# Reading the interface between a minibinder and a DUF1801 protein

Our target was a DUF1801 domain-containing protein. The site we'll look at spanned helices near its N-terminus, several strands and the neighbouring loops.

The target sequence: MRSILRPAALIETWFDNLRPEQRDLARILRALVQDASSELVQTVKWGNLMFTHEGTHAVAIVMHKDHANLQIFNGASLSDQFPELEGTGRGMRHIRFRYRYPVDEDLVREVVQACVDLMALSPRTGPGALTEEH

The starting minibinder, 92 residues long: MIIEEVDYYAVLFRILEQLEKQGLFEKIAGNKELIKKEIKKVFKEDPELLEIKEKLSDEDFEELVDMLVEDVAIGVERAVKWRRKVDKLINQ

Backbone model:
Amino acid sequence: MRSILRPAALIETWFDNLRPEQRDLARILRALVQDASSELVQTVKWGNLMFTHEGTHAVAIVMHKDHANLQIFNGASLSDQFPELEGTGRGMRHIRFRYRYPVDEDLVREVVQACVDLMALSPRTGPGALTEEH
Amino acid sequence: MIIEEVDYYAVLFRILEQLEKQGLFEKIAGNKELIKKEIKKVFKEDPELLEIKEKLSDEDFEELVDMLVEDVAIGVERAVKWRRKVDKLINQ
């Protein structure tokens, strides 16, 4: 018999394992990601809250000791639009957040929306690769 | 140091996925020397990671691996603890 575990319970467990300052920021970021797109699916991987669009990684909330990153998997393609994006390489960029500091909410919404919009323009043959190299 | 074109998080997530697919997490959890060996093995076995390695000097590759060891160790520990929590929830 196949066991069913509610997605919301898994996500709440992930939040429960965070320090209070991390949890506060993570809840803000998740709400902004969800506000920017209704097309993303959440899952927990490797201690991170991962968001996928049609089986492909779109963004991730990564909690470090002293800061959090919102990782944007196609962020390099968005760098000209959003000079605030940090990082190097051919695929990913991130936005860095300090705990207990204000979040630029409009920036997060706009970046996530642009990320998902760009993914929606991807080939309709839709490879489901969640870790495709860039 | 790490070259500008290396996408650190893409590399990190790719390594974690490969180690997870091989079922290695429980074996390597808490053992940084074994984690380092497995990271280097993934760089040799995965064509896209090998391409990245071949573009790096030996010194830059060793620095990348040393950074990856720390974050892979964290990710593996978190994944093992998470799996145990999920198993506990399912079995209740």
């Amino acid at each position: 018999m196949r066991s069913i575990l509610r997605p919301a319970a898994l996500i709440e467990t992930w939040f429960d394992n965070l320090r209070p300052e991390q949890r506060d920021l993570a809840r803000i970021l998740r709400a902004l990601v969800q506000d920017a797109s209704s097309e993303l699916v959440q899952t927990v991987k490797w201690g991170n809250l991962m968001f996928t669009h049609e089986g492909t990684h779109a963004v991730a909330i990564v909690m470090h000791k002293d800061h959090a990153n919102l990782q944007i998997f196609n962020g390099a393609s968005l760098s000209d639009q959003f000079p605030e994006l940090e990082g190097t390489g051919r695929g990913m960029r991130h936005i860095r957040f300090r705990y207990r500091y204000p979040v630029d909410e409009d920036l997060v919404r706009e970046v996530v929306q642009a990320c998902v919009d760009l993914m929606a323009l991807s080939p309709r043959t839709g490879p489901g690769a969640l870790t495709e190299e860039h | 140091m790490i070259i500008e074109e290396v996408d650190y998080y893409a590399v990190l997530f790719r390594i974690l996925e490969q180690l997870e697919k091989q079922g290695l997490f429980e074996k390597i959890a808490g053992n940084k020397e074994l984690i380092k060996k497995e990271i280097k093995k993934v760089f040799k076995e995965d064509p896209e990671l090998l391409e990245i390695k071949e573009k790096l000097s030996d010194e830059d590759f060793e620095e990348l691996v040393d950074m990856l060891v720390e974050d892979v160790a964290i990710g593996v520990e978190r994944a093992v603890k998470w799996r145990r929590k999920v198993d506990k929830l399912i079995n209740q």

All the structures and binding outcomes here were computed rather than measured. Each variant was compared with the parent sequence, meaning the best design up to that point.

At the start, the binder's F13, L16, E17 and E20, all in helix 1, gathered around target W46. Binder D7 and Y9 reached target M92, while W82, in binder helix 5, lay against target L10, T13, W14 and V44.

## Helix 5 and the target's H64 region

Here's what I74->Y did to this binder: it raised predicted affinity greatly. The isoleucine, in helix 5, had made no lasting contact. Tyrosine hydrogen-bonded to target Q22 and rested against M63, H64 and K65, so its longer reach and polar tip probably explained the gain. The binder also shifted, trading several contacts, and its Y9 gained a hydrogen bond to target N69. This became the parent sequence.

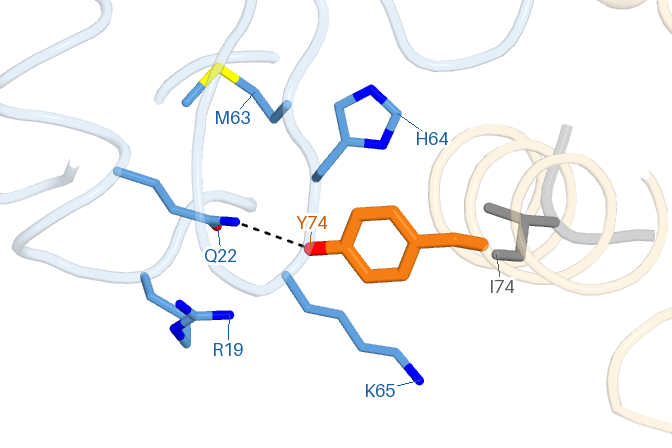
I74->Y beside target Q22, M63, H64 and K65, with the old side chain gray, the new one orange and target residues blue. Dashes in these pictures mark polar contacts in a single prediction; the discussion ignores those that don't recur across predictions.

## The binder's N-terminal loop and helix 1

It would seem that Y9->F with F25->L left predicted affinity far lower. The binder could no longer be placed reliably. In helix 1, Y9 had hydrogen-bonded to target H64 and N69, whereas F25, in helix 2, only grazed target W46. Losing the tyrosine hydroxyl was the likelier cause, though the pair did not isolate it.

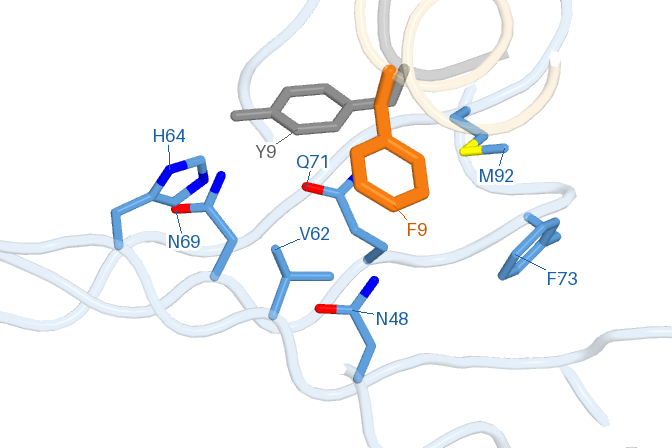
Y9->F laid onto the parent's pose, near target H64, N69, Q71 and M92.

The variant combining V6->L and E17->F was predicted to be strongly affinity-lowering. Loop residue 6 kept its backbone hydrogen bond to target T88, and residue 17 still touched target W46. These contacts did not explain the loss.

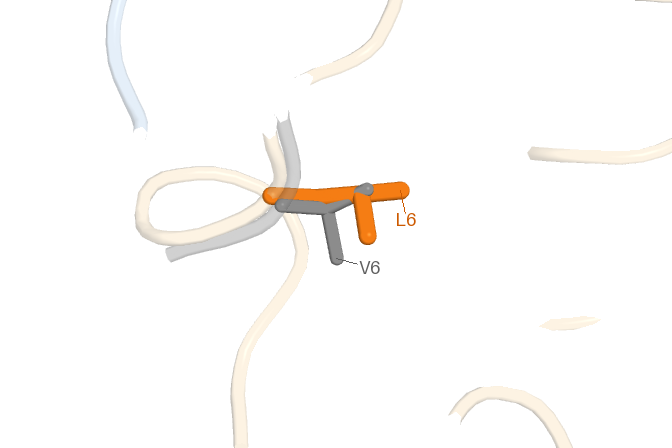
V6->L, with no target residue near enough to be drawn.

The D7->R and V86->L variant was expected to lose much of its affinity. No dependable binding pose emerged. In the binder's loop, D7 had hydrogen-bonded to the backbone of target G91 and M92, a role for which a long, positive arginine seems poorly suited. But leucine might also have crowded target L5, L10 and T13, where V86 of helix 5 had sat.

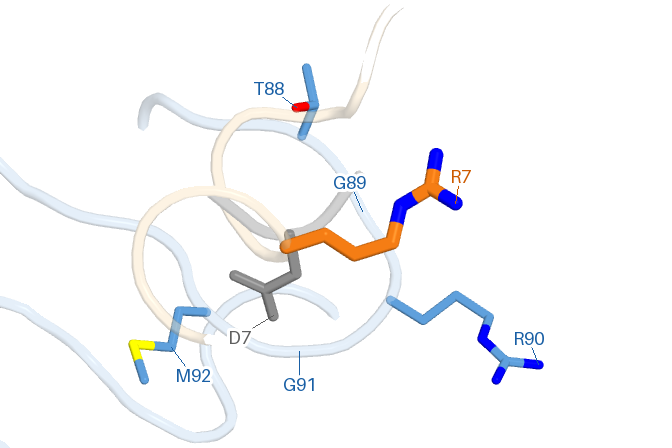
D7->R laid onto the parent's pose, beside target residues T88 to M92.

## Helix 5 and the binder's tail

The computed outcome of Q92->Y for engagement of the target was a large loss. Neither side chain at the binder's last position held a steady contact, and binder K85 even regained a hydrogen bond to target N17. The contacts left this result unexplained.

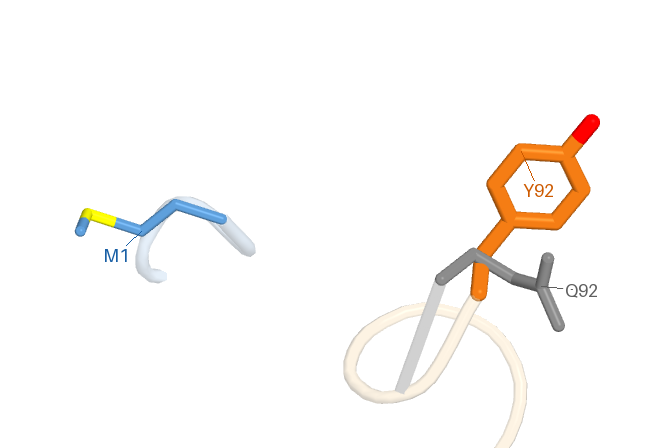
Q92->Y near target M1.

Here's what G75->Y did: it sharply lowered modelled affinity. The helix 5 glycine had just brushed target W46 and G47. Tyrosine reached target W46, F73 and M92, but the binder moved, and its N-terminal loop lost hydrogen bonds to target T88 and G91. A bulky ring here apparently fitted only at the expense of contacts elsewhere.

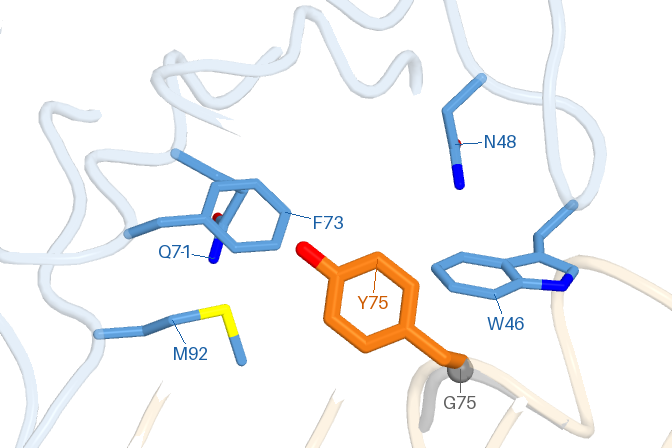
G75->Y near target W46, F73 and M92, with the old binder laid onto the new pose.

## Helix 1 across the target's strands

It would seem that E17->P left predicted affinity about where it was. Proline still touched target W46, suggesting that this contact needed no negative charge. Binder Y9 lost its contacts with target H64, while binder F13 exchanged target V62 for Q71. The substitution was not kept.

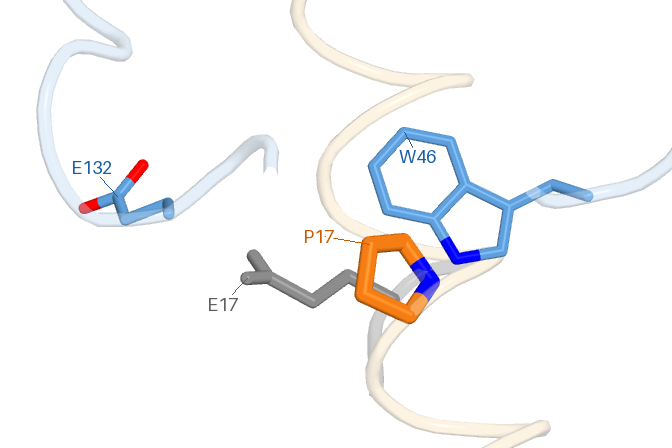
E17->P beside target W46 and E132.

Variant Y9->L was computed to be severely affinity-lowering. Its placement on the target was uncertain. Leucine offers neither a hydroxyl for target H64 and N69 nor a flat ring to lay against H64, Q71 and M92. Because this substitution came alone, it pointed directly to the importance of binder Y9.

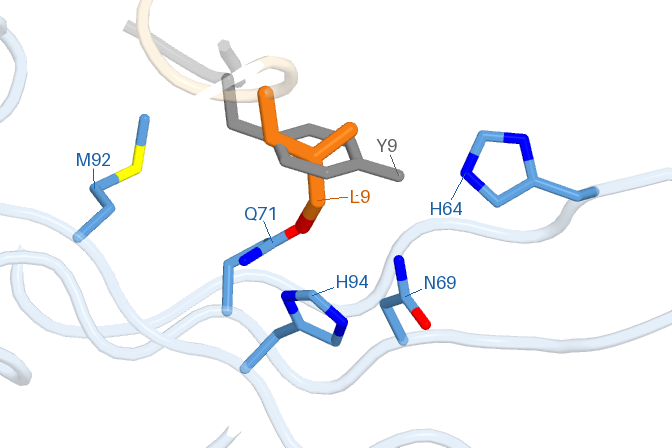
Y9->L with target H64, N69, Q71, M92 and H94.

The variant carrying D7->R and Y9->I was expected to lose affinity heavily. Again, no convincing pose was found. It removed both the carboxylate that met the target's G91 and M92 backbone and the hydroxyl that met H64 and N69. The earlier leucine result suggested that losing Y9 could have been enough, leaving arginine's share unknown.

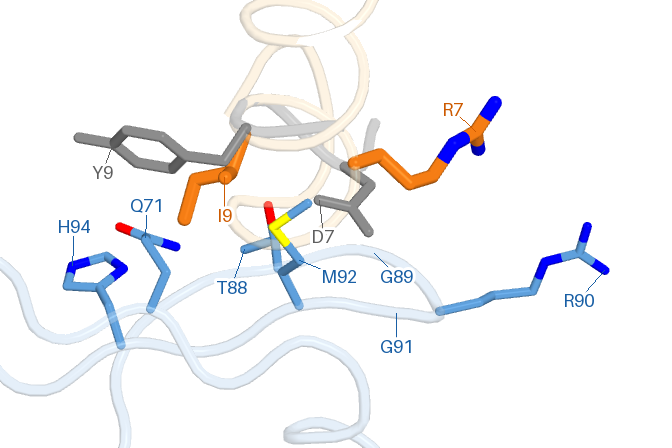
Y9->I and D7->R laid onto the parent's pose, near target Q71, G91, M92 and H94.

## The contact faces of helices 1 and 5

For A10->G with Y74->I, the predicted outcome for engagement was a steep loss. Binder residue 10 skimmed target M92 either way. Restoring isoleucine at 74 erased that position's contacts with target Q22, M63, H64 and K65, and the pose shifted. That fitted the first variant's lesson, although glycine may also have loosened helix 1.

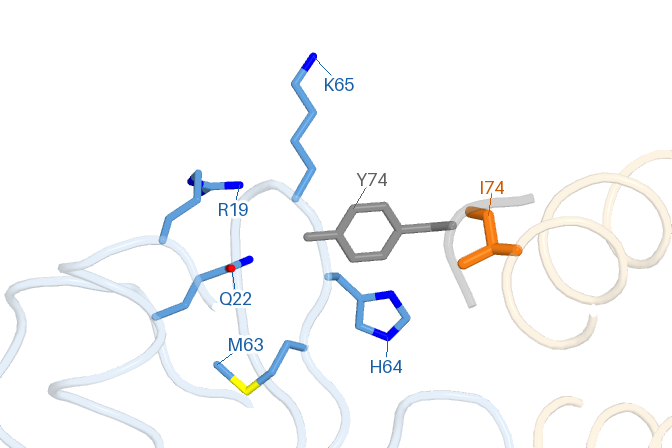
Y74->I beside target Q22, M63, H64 and K65.

Here's what E20->I and W82->T did together: they cut predicted affinity drastically. The complex had no trustworthy arrangement. Binder E20 had formed a salt bridge with target K45 and a hydrogen bond to W46, both beyond an isoleucine side chain. Binder W82 had hydrogen-bonded to the target's L10 backbone and covered a patch probably too broad for threonine. Either loss could have been responsible.

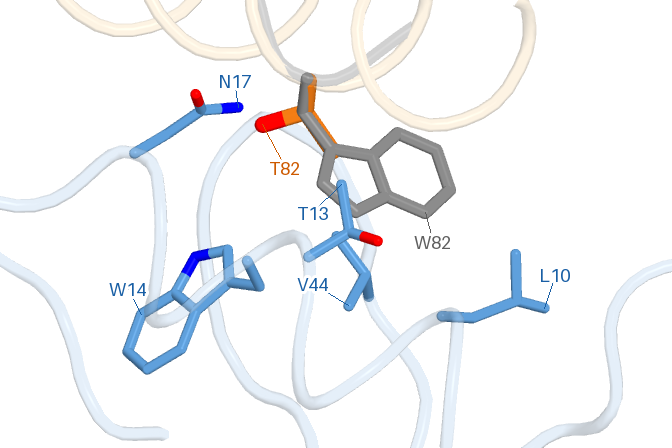
W82->T laid onto the parent's pose, near target L10, T13, W14 and V44.

Y74->D appeared to leave modelled affinity much lower. Like isoleucine, aspartate made no stable contact with the target. Polarity alone seemed insufficient: the position probably needed a side chain long enough to lie along target M63 to K65 and still reach Q22.

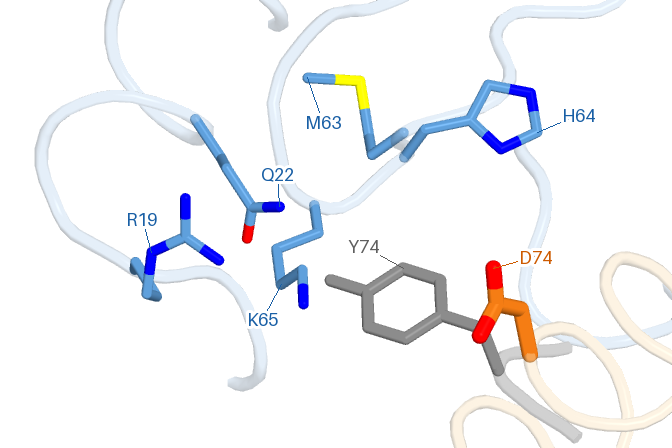
Y74->D beside target R19, Q22, M63, H64 and K65.

The variant with E17->D and K85->S was predicted to be affinity-enhancing. The shorter acid in helix 1 stayed against target W46. In helix 5, lysine had leaned on target T13, whereas serine hydrogen-bonded to N17. Binder R78 also gained contact with target M63, while Y9 lost target M92. A small hydroxyl may have suited this polar spot, but neither substitution was tested alone. Both entered the parent sequence.

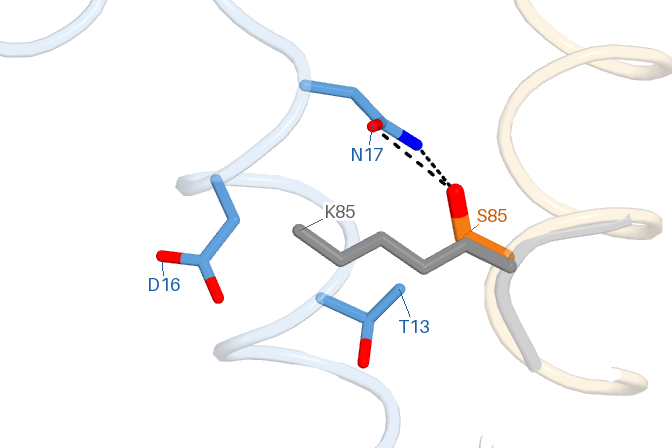
K85->S near target T13, D16 and N17.

The F13->V variant was expected to give up a great deal of affinity. Phenylalanine had spanned target W46, V62, Q71, F73 and M92, and valine reached only W46. The smaller side chain presumably underfilled this largely hydrophobic pocket. Binder Y9 also changed partners, losing its hydrogen bonds to target H64 and N69 and gaining one to N48.

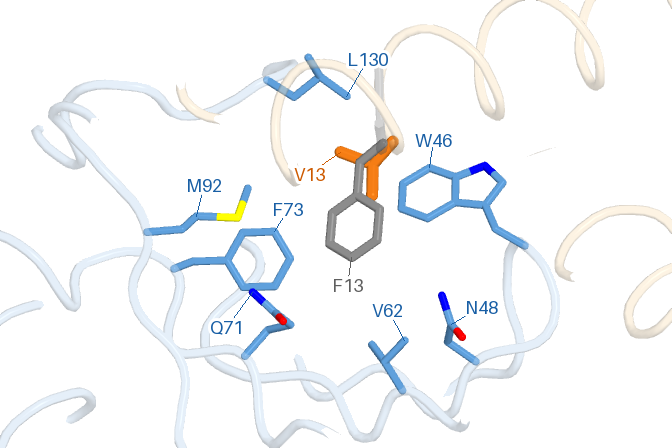
F13->V among target W46, V62, Q71, F73 and M92.

## Around the rim of the interface

The modelled outcome of E48->D with E51->K for engagement was essentially no change. In helix 4, residue 48 went from grazing target L130 to resting on it, and residue 51 gained a contact with target T131. Both partners lay in the target's tail, which may have been too mobile to offer much. Neither substitution was retained.

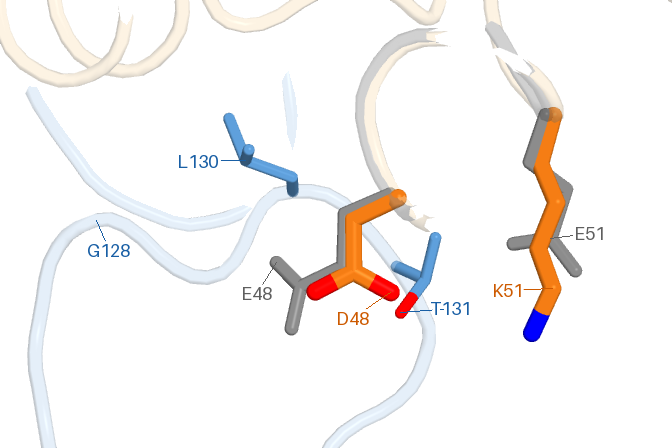
E48->D and E51->K near target G128, L130 and T131.

Here's what L16->W did: it kept predicted affinity roughly unchanged. The larger ring in helix 1 preserved the contact with target W46 and added N48. There seemed to be room for it, but the extra contact brought no clear benefit, and leucine stayed.

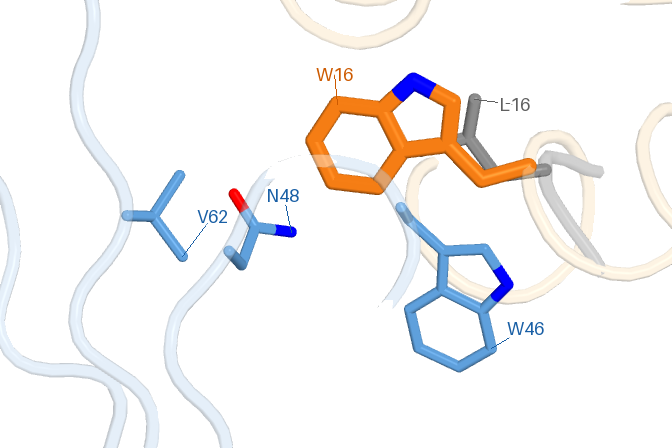
L16->W beside target W46, N48 and V62.

It would seem that N91->F left computed affinity much as before. The asparagine, at the end of helix 5, had no regular partner, while phenylalanine lay against target R2. Aromatic rings can pair well with arginine, but this contact was perhaps too exposed to matter. The parent sequence stood.

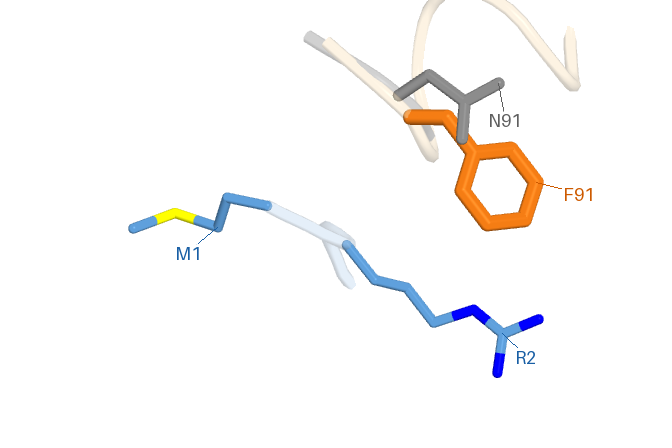
N91->F near target M1 and R2.

## The whole interface

The best design carried I74->Y, E17->D and K85->S. It was predicted to bind far better than the starting design, with a confidently modelled interface.

Its sequence: MIIEEVDYYAVLFRILDQLEKQGLFEKIAGNKELIKKEIKKVFKEDPELLEIKEKLSDEDFEELVDMLVEDVAYGVERAVKWRRSVDKLINQ

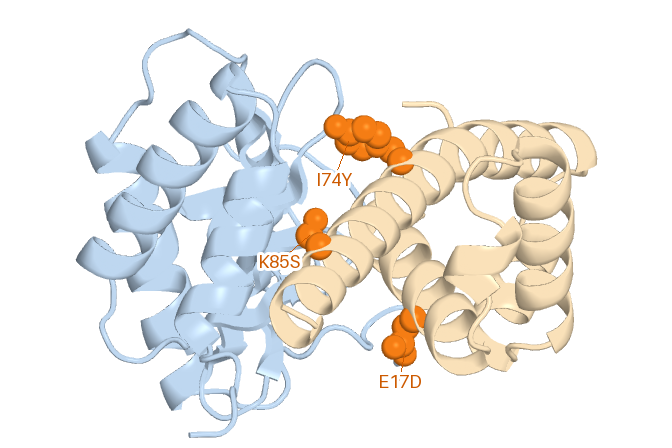
The final complex, with the target pale blue, the binder pale orange and the side chains changed by I74->Y, E17->D and K85->S as orange spheres.

So what did this target want from a binder? Most clearly, the predictions favored well-placed aromatics: tyrosine at binder position 9 for target H64 and N69, phenylalanine at 13 for the pocket beside target W46, and tyrosine at 74 for target Q22 and M63 to K65.

On the weaker evidence of paired substitutions, they favored keeping binder D7 against the target's G91 and M92 backbone, binder E20 beside target K45 and W46, and binder W82 and V86 on the patch around target L10 and T13. They also favored the short, polar combination of binder D17 and S85.

The predictions argued against shrinking the central aromatics, or putting a bulky tyrosine at binder position 75 or 92. Extra contacts at the rim earned little. They favored reaching new target surface while keeping the binder's central packing and main hydrogen bonds in place.